Biochemist: The target is a MaoC-like domain-containing protein from Ferrovibrio, and the binder is a nanobody.

The target sequence is: MLKLRDLTVGQSFERPGPELTQARFIAFGQLHGTDAPIHTDPDYAAKTPFGGTIAHGMMILAVFESWLCSLFGSTAWDRGGSFQSKLLNVVKAGEPTTYRIKVKTCATDTVTLALTLHSGDRLLAIGEARLRLDLETA

The starting nanobody is: EVQLVESGGGLVQAGGSLRLFCAASGFTVSKYMIAWLRQAPGKRREWVALITADGDINYADSVKDRFTISRDNAKNTVSLQMNSLKPEDTAIYFCARLEDYELDLWGQGTQVTVSS

Here is the predicted structure of the unmutated complex.
Amino acid sequence: MLKLRDLTVGQSFERPGPELTQARFIAFGQLHGTDAPIHTDPDYAAKTPFGGTIAHGMMILAVFESWLCSLFGSTAWDRGGSFQSKLLNVVKAGEPTTYRIKVKTCATDTVTLALTLHSGDRLLAIGEARLRLDLETA
Amino acid sequence: EVQLVESGGGLVQAGGSLRLFCAASGFTVSKYMIAWLRQAPGKRREWVALITADGDINYADSVKDRFTISRDNAKNTVSLQMNSLKPEDTAIYFCARLEDYELDLWGQGTQVTVSS
């Protein structure tokens, strides 16, 4: 785990995204009641503008939050942190993805992180996380 | 108020062309993925074309090379140029916004009728 107080502006982190299998799309849709054929039926999806099944938005964006917790611990969220993100393009089944975090600002009690999701040169998502430092230990 | 309003539909003979327009109000169209969908009587709604927030464009196989989606950021509109129209293109056409890969806003639609 990394400490927020040790971060510097411009510092970045990168990880590969999870394996995006059709079985995971089907299971996610069944669990959440979001089993529309654009996510779950490859033959249907192949004929659409998407060209294949696409991930659920929640599935893709949740990786940022889980990764932030793994990097900095869940305690950073307990102090009133925030996370927001937006999907700019589709993420297809089997598509290799890369998640990135870059330190935007380091203030006295807050660190702001820029979040991006890529597949090669394609920018698929953007976001921002604001995490609060524990002033007692700073 | 957040709205999408379609226009430009009508009656056209097979082989002809139409241009549909989708006017957005209450939000910036270039910040969202925008799709055209269509629905013929008694059939399921189907995807036609997509423009992503970062400008990628894709089409359903059935309309590829005949239809062109475009976006005018200054007018906050998306349009669909439809060429070489066939009777099977007859449908109500809807413009829709996607949020988190789900359709969250669409208009009332505009009728396109292609006669043989």
């Amino acid at each position: 785990m990394l400490k927020l107080r040790d971060l510097t502006v411009g510092q970045s982190f990168e990880r590969p995204g999870p394996e995006l299998t059709q079985a995971r799309f089907i299971a996610f849709g069944q669990l959440h009641g979001t089993d529309a054929p654009i996510h779950t039926d490859p033959d249907y999806a192949a004929k659409t503008p998407f060209g294949g099944t696409i991930a659920h938005g929640m599935m893709i964006l949740a990786v940022f939050e889980s990764w932030l917790c793994s990097l900095f611990g869940s305690t950073a969220w307990d102090r009133g942190g925030s996370f927001q993100s937006k999907l700019l393009n589709v993420v297809k089944a089997g598509e290799p993805t890369t998640y990135r975090i870059k330190v935007k600002t380091c203030a006295t009690d807050t660190v702001t992180l820029a979040l991006t999701l890529h597949s090669g040169d394609r920018l698929l998502a953007i976001g921002e996380a604001r995490l609060r430092l524990d002033l007692e230990t700073a | 108020e957040v709205q999408l309003v379609e226009s430009g539909g009508g009656l056209v003979q097979a082989g002809g062309s139409l241009r549909l327009f989708c006017a957005a109000s209450g939000f910036t169209v270039s910040k969202y993925m925008i799709a055209w969908l269509r629905q013929a009587p008694g059939k399921r709604r189907e995807w036609v074309a997509l423009i992503t927030a970062d400008g990628d464009i894709n089409y359903a196989d059935s309309v590829k090379d005949r239809f062109t989606i475009s976006r005018d950021n200054a007018k906050n509109t998306v349009s669909l140029q439809m060429n070489s129209l066939k009777p099977e293109d007859t449908a109500i056409y809807f413009c829709a916004r996607l949020e988190d890969y789900e359709l969250d806003l669409w208009g009332q639609g505009t009728q396109v009728t292609v006669s043989s």

Where do they meet?

Structural biologist: At a patch of target loops bordered by helices and strands, offering hydrophobic side chains, polar groups and exposed backbone. The structures and every shift in binding come from computation, not measurement. Numbering runs sequentially along each chain, not by an antibody scheme.

Biochemist: What do Y59A in CDR2 and Y101N in CDR3 do?

Structural biologist: The mutant ranks lower than the start. The binder's Tyr101 lies against target residues including Ile54, His56, Gly57 and Leu87, and hydrogen-bonds to the backbone of target Asn89 and Val91. Asparagine bonds to target Ala55 instead and covers less surface. That may explain the loss, though Y59A could contribute.

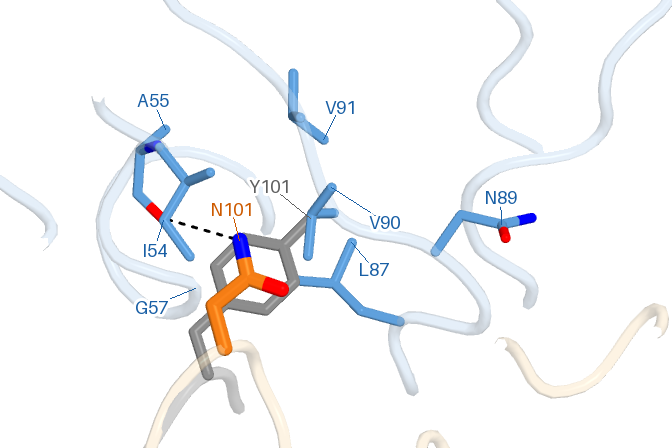
Y101N near target Ile54, Ala55 and Asn89, with the old side chain gray, the new orange and the target blue. These views use one predicted model apiece and draw its polar contacts as dashes; the discussion ignores those that don't recur across predictions.

Biochemist: And D56T in CDR2?

Structural biologist: It is predicted to be tolerated, ranking about level. Threonine keeps the hydrogen bond to target Asn89 but loses the salt bridge to target Arg122, which therefore seems dispensable. The start remains the working design.

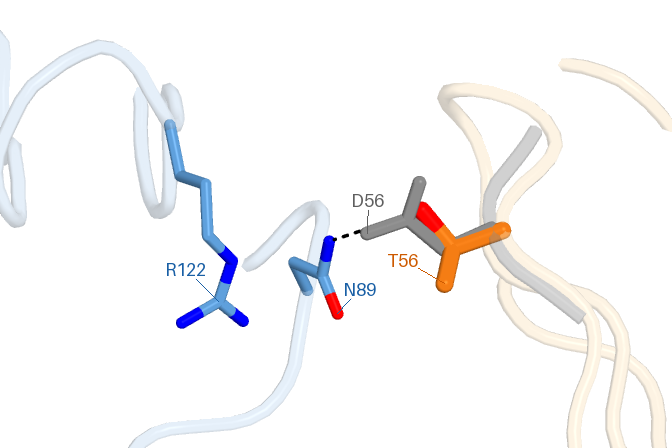
D56T beside target Asn89 and Arg122.

Biochemist: What about L50F in CDR2 with L98P in CDR3?

Structural biologist: Predicted binding is far weaker. Both leucines touch the target's Phe50, Leu98 only faintly. The mutant has no reliable placement, so contacts cannot explain the drop.

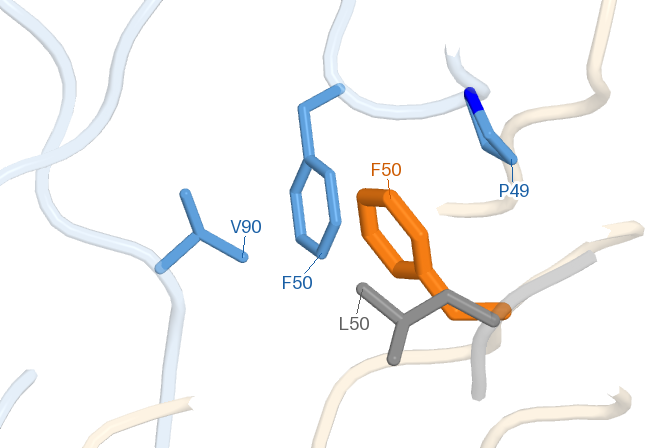
The binder's L50F near target Pro49, Phe50 and Val90.

Biochemist: How does Y101F fare?

Structural biologist: It ranks far lower, and its binding mode becomes uncertain. Only the hydroxyl is removed, suggesting that a ring here needs a polar group to satisfy the target's backbone.

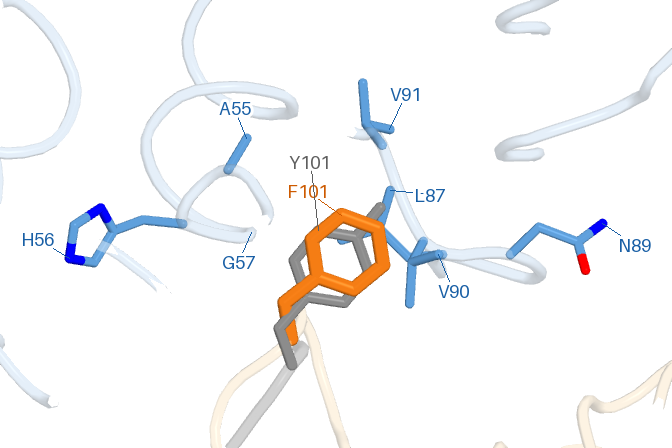
Y101F among target Gly57, Asn89 and Val91.

Biochemist: And M33L in CDR1?

Structural biologist: Predicted affinity is lower. Methionine rests against target Leu88 and Asn89, whereas leucine only grazes target Phe50 and Val90. The branched side chain probably lacks the reach.

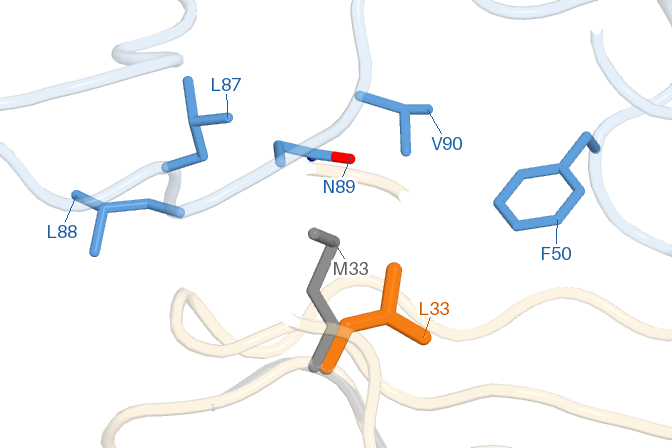
M33L near target Leu88, Asn89 and Val90.

Biochemist: What happens with L50Q, D100L and Y101G?

Structural biologist: Together they are predicted to be very damaging, and no dependable complex emerges. Glycine discards the ring and hydroxyl of the binder's Tyr101, a plausible cause that cannot be separated from the other mutations.

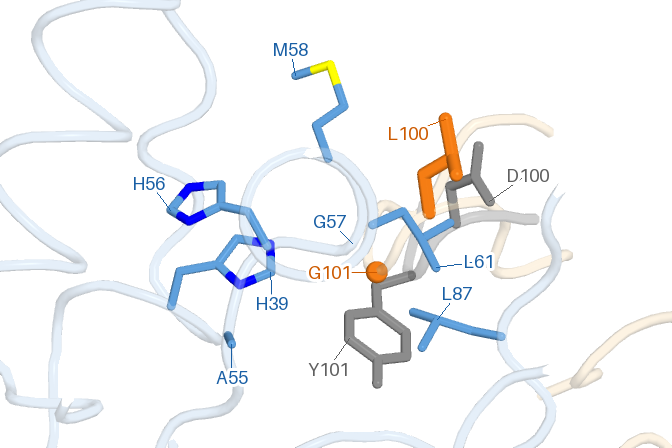
Y101G and D100L near target Gly57, Leu61 and Leu87.

Biochemist: And D56Y, E99T and D100V?

Structural biologist: That mutant ranks far lower. It removes acidic side chains near target Arg122, Lys86 and Gly57, respectively. Lost charge or altered shape might matter, but the modelled arrangement is too uncertain to say.

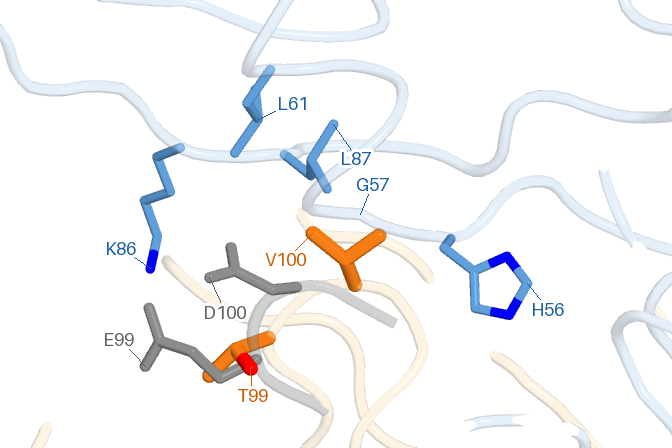
D100V and E99T, laid onto the earlier design's pose, near target Gly57, Lys86 and Leu87.

Biochemist: What does Y59V do?

Structural biologist: It ranks higher and becomes the working design. The contacts don't explain why: both side chains merely brush target Thr48 and Pro49, and the binder's Lys31 loses its backbone hydrogen bond to target Lys86.

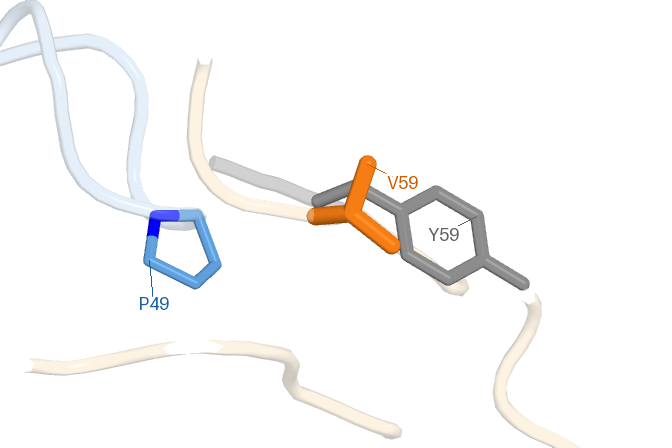
Y59V beside target Pro49.

Biochemist: How about I34M in CDR1, with V59Y and Y101D?

Structural biologist: Predicted binding is much weaker. Aspartate turns toward target His39 and the Gly57 backbone, abandoning the target's Leu87 to Val91 stretch. The binder's position 34 makes no lasting contact, and V59Y undoes the earlier gain, so the blame may be shared.

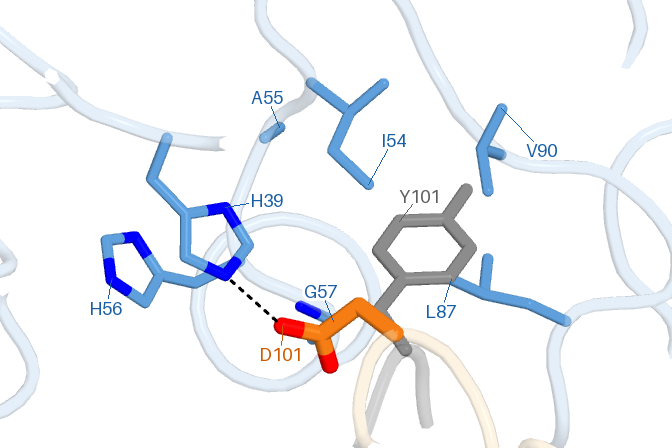
Y101D near target His39, His56 and Gly57.

Biochemist: And A53I in CDR2 with Y101H?

Structural biologist: The pair is predicted to be advantageous, and both join the working design. Isoleucine keeps alanine's contacts with target Leu88 and also reaches target Lys86. Histidine nestles among target Ile54, Gly57, Leu87, Val90 and Val91, bonding to the target backbone at Ala55 and Asn89. Like tyrosine, it combines a ring with hydrogen bonding, though neither mutation earns the credit alone.

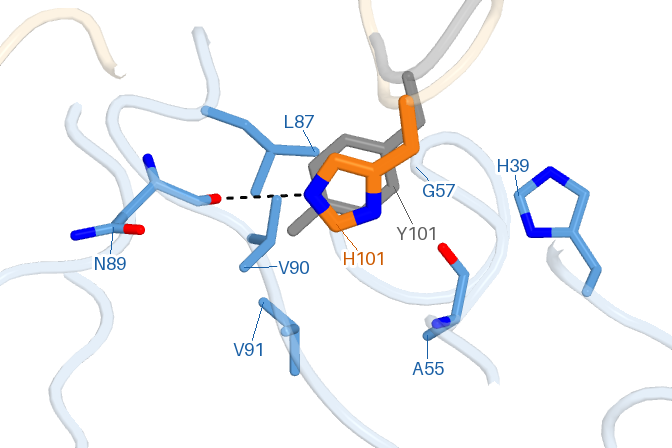
Y101H among target Ala55, Leu87 and Asn89.

Biochemist: What of I53T, H101Y and E102S?

Structural biologist: This mutant ranks far lower. Tyrosine recovers most of its old contacts, but threonine loses target Lys86, and serine gives up glutamate's hydrogen bond to target His39. Either loss could matter.

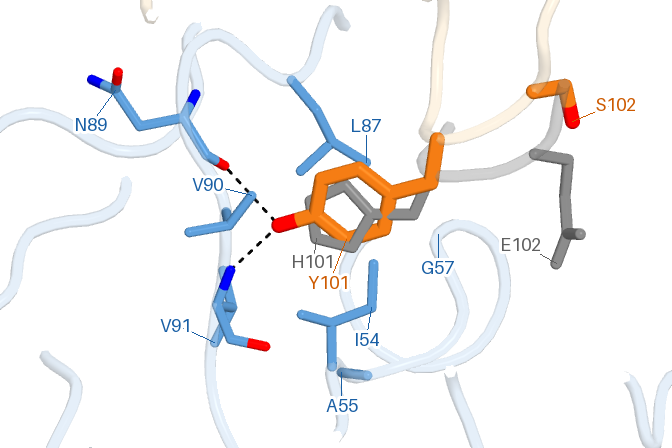
H101Y and E102S with target Ile54, Asn89 and Val91.

Biochemist: And H101N alone?

Structural biologist: Predicted affinity is lower. Asparagine retains the bond to target Ala55 but loses the one to target Asn89, along with the contact with target Val91. The ring apparently spans this pocket better.

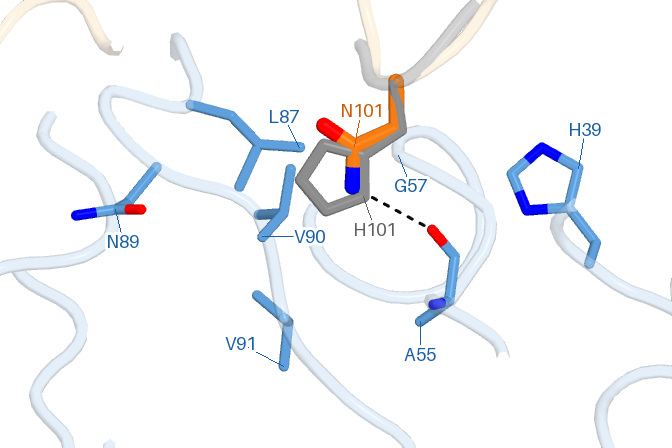
H101N among target Ala55, Asn89 and Val91.

Biochemist: What about V59Y, H101D and E102D?

Structural biologist: They are predicted to be strongly damaging. The binder's Asp101 again swings toward target His39, while its Asp102, shorter than glutamate, loses hold of that histidine. Keeping the charge at 102 does not preserve the contact in this combination.

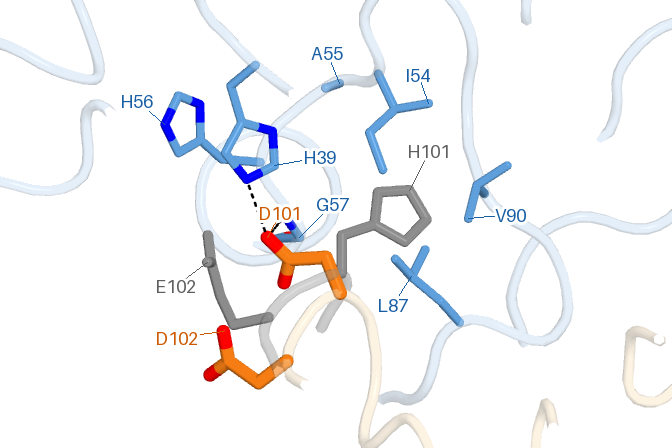
H101D and E102D near target His39, His56 and Gly57.

Biochemist: How does T52Y in CDR2 do?

Structural biologist: It ranks far lower. Tyrosine keeps threonine's contact with target Asn89 and adds target Val90, but the binder's Met33 loses target Leu87 and Leu88, and its Ile53 loses target Lys86. The bulky ring probably displaces its neighbours.

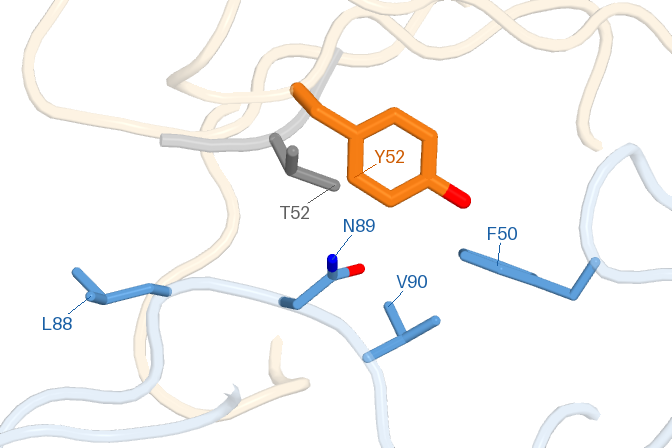
T52Y beside target Leu88, Asn89 and Val90.

Biochemist: And L50V, I53L and N58Y, all in CDR2?

Structural biologist: Predicted binding is stronger, making this the working design. Tyrosine keeps asparagine's contacts with target Pro49 and Phe50, extends over target Asn89 and Val90, and hydrogen-bonds to target Asn89 and Arg122. Valine touches target Pro49 as well as Phe50, while leucine still lies against target Lys86 and Leu88. The ring's wider reach is a likely contributor, but no mutant isolates it.

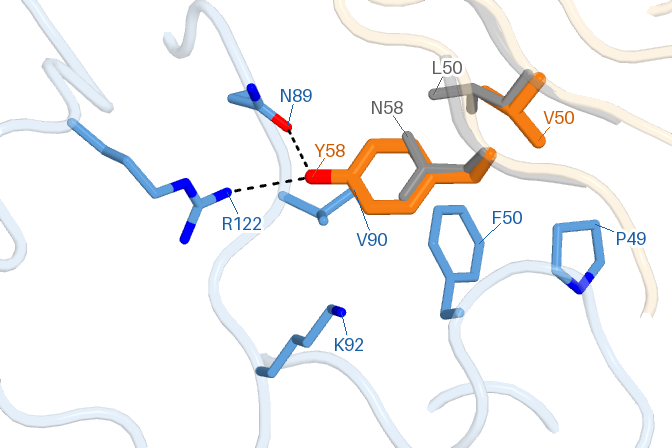
N58Y and L50V near target Pro49, Phe50, Asn89 and Arg122.

Biochemist: What do L53N, D54Y and D100Q do?

Structural biologist: Predicted affinity is much lower. Glutamine gains a contact with target Leu61, but asparagine loses target Lys86, and tyrosine forfeits aspartate's hydrogen bonds to target Leu88 and Asn89. The CDR2 losses may dominate.

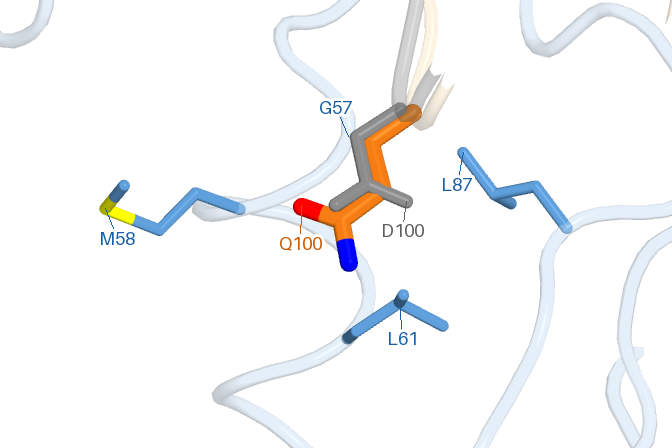
D100Q near target Gly57 and Leu61.

Biochemist: And L53Y?

Structural biologist: It ranks lower. Tyrosine stays on target Leu88, adding a backbone hydrogen bond, but leaves target Lys86, and the binder's Tyr58 loses its bond to target Asn89. Despite some new CDR3 contacts, an aliphatic side chain seems to fit better.

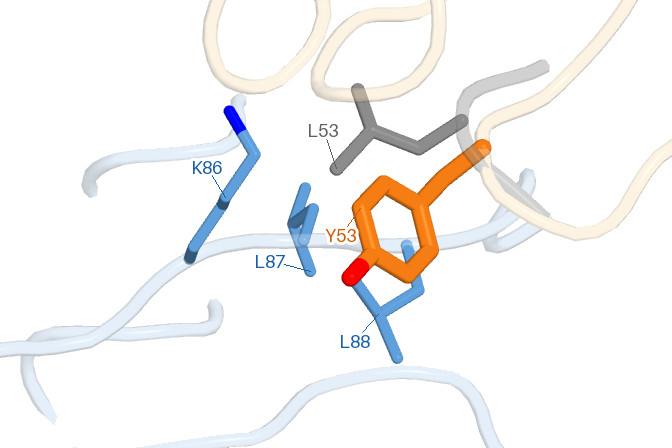
L53Y beside target Lys86 and Leu88.

Biochemist: What about M33R?

Structural biologist: It is predicted to be severely damaging, with no trustworthy placement. Methionine sits against target Asn89 and Val90, where a long, charged side chain may be hard to bury.

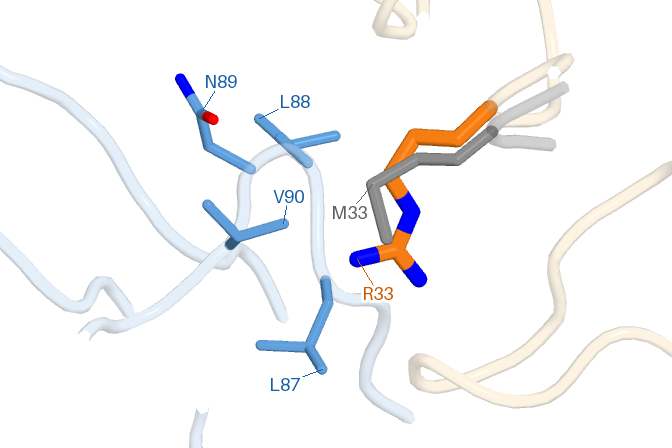
M33R near target Leu88, Asn89 and Val90.

Biochemist: Which design comes out best overall?

Structural biologist: The one carrying L50V, A53L, N58Y, Y59V and Y101H. It ranks far higher than the start, with a confidently predicted interface.

Its sequence is: EVQLVESGGGLVQAGGSLRLFCAASGFTVSKYMIAWLRQAPGKRREWVAVITLDGDIYVADSVKDRFTISRDNAKNTVSLQMNSLKPEDTAIYFCARLEDHELDLWGQGTQVTVSS

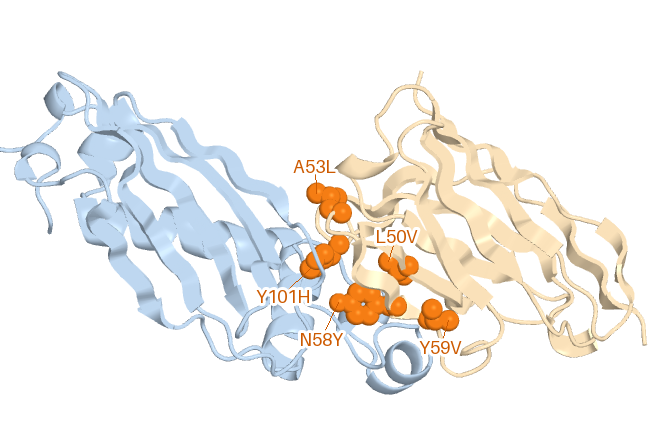
The final complex, with the target pale blue, the binder pale orange and side chains that differ from the start as orange spheres.

Biochemist: So what does this target want from a binder?

Structural biologist: In CDR3, the predictions favor a hydrogen-bonding ring at 101, histidine or tyrosine, to meet the target's backbone, with Glu102 reaching target His39.

Along the target's Lys86 to Val90 stretch, they favor a binder with flexible Met33, compact Thr52, leucine or isoleucine at 53, and hydrogen-bonding Asp54. The binder's framework Trp47, with Val50 and Tyr58, covers target Pro49 and Phe50, while its Val59 helps for unclear reasons. Support for binder positions 50, 54, 58 and 102 comes from combined mutations, and for Trp47 from contacts alone.

The predictions disfavor phenylalanine or small side chains at 101, tyrosine at 52 or 53, and leucine or arginine at 33.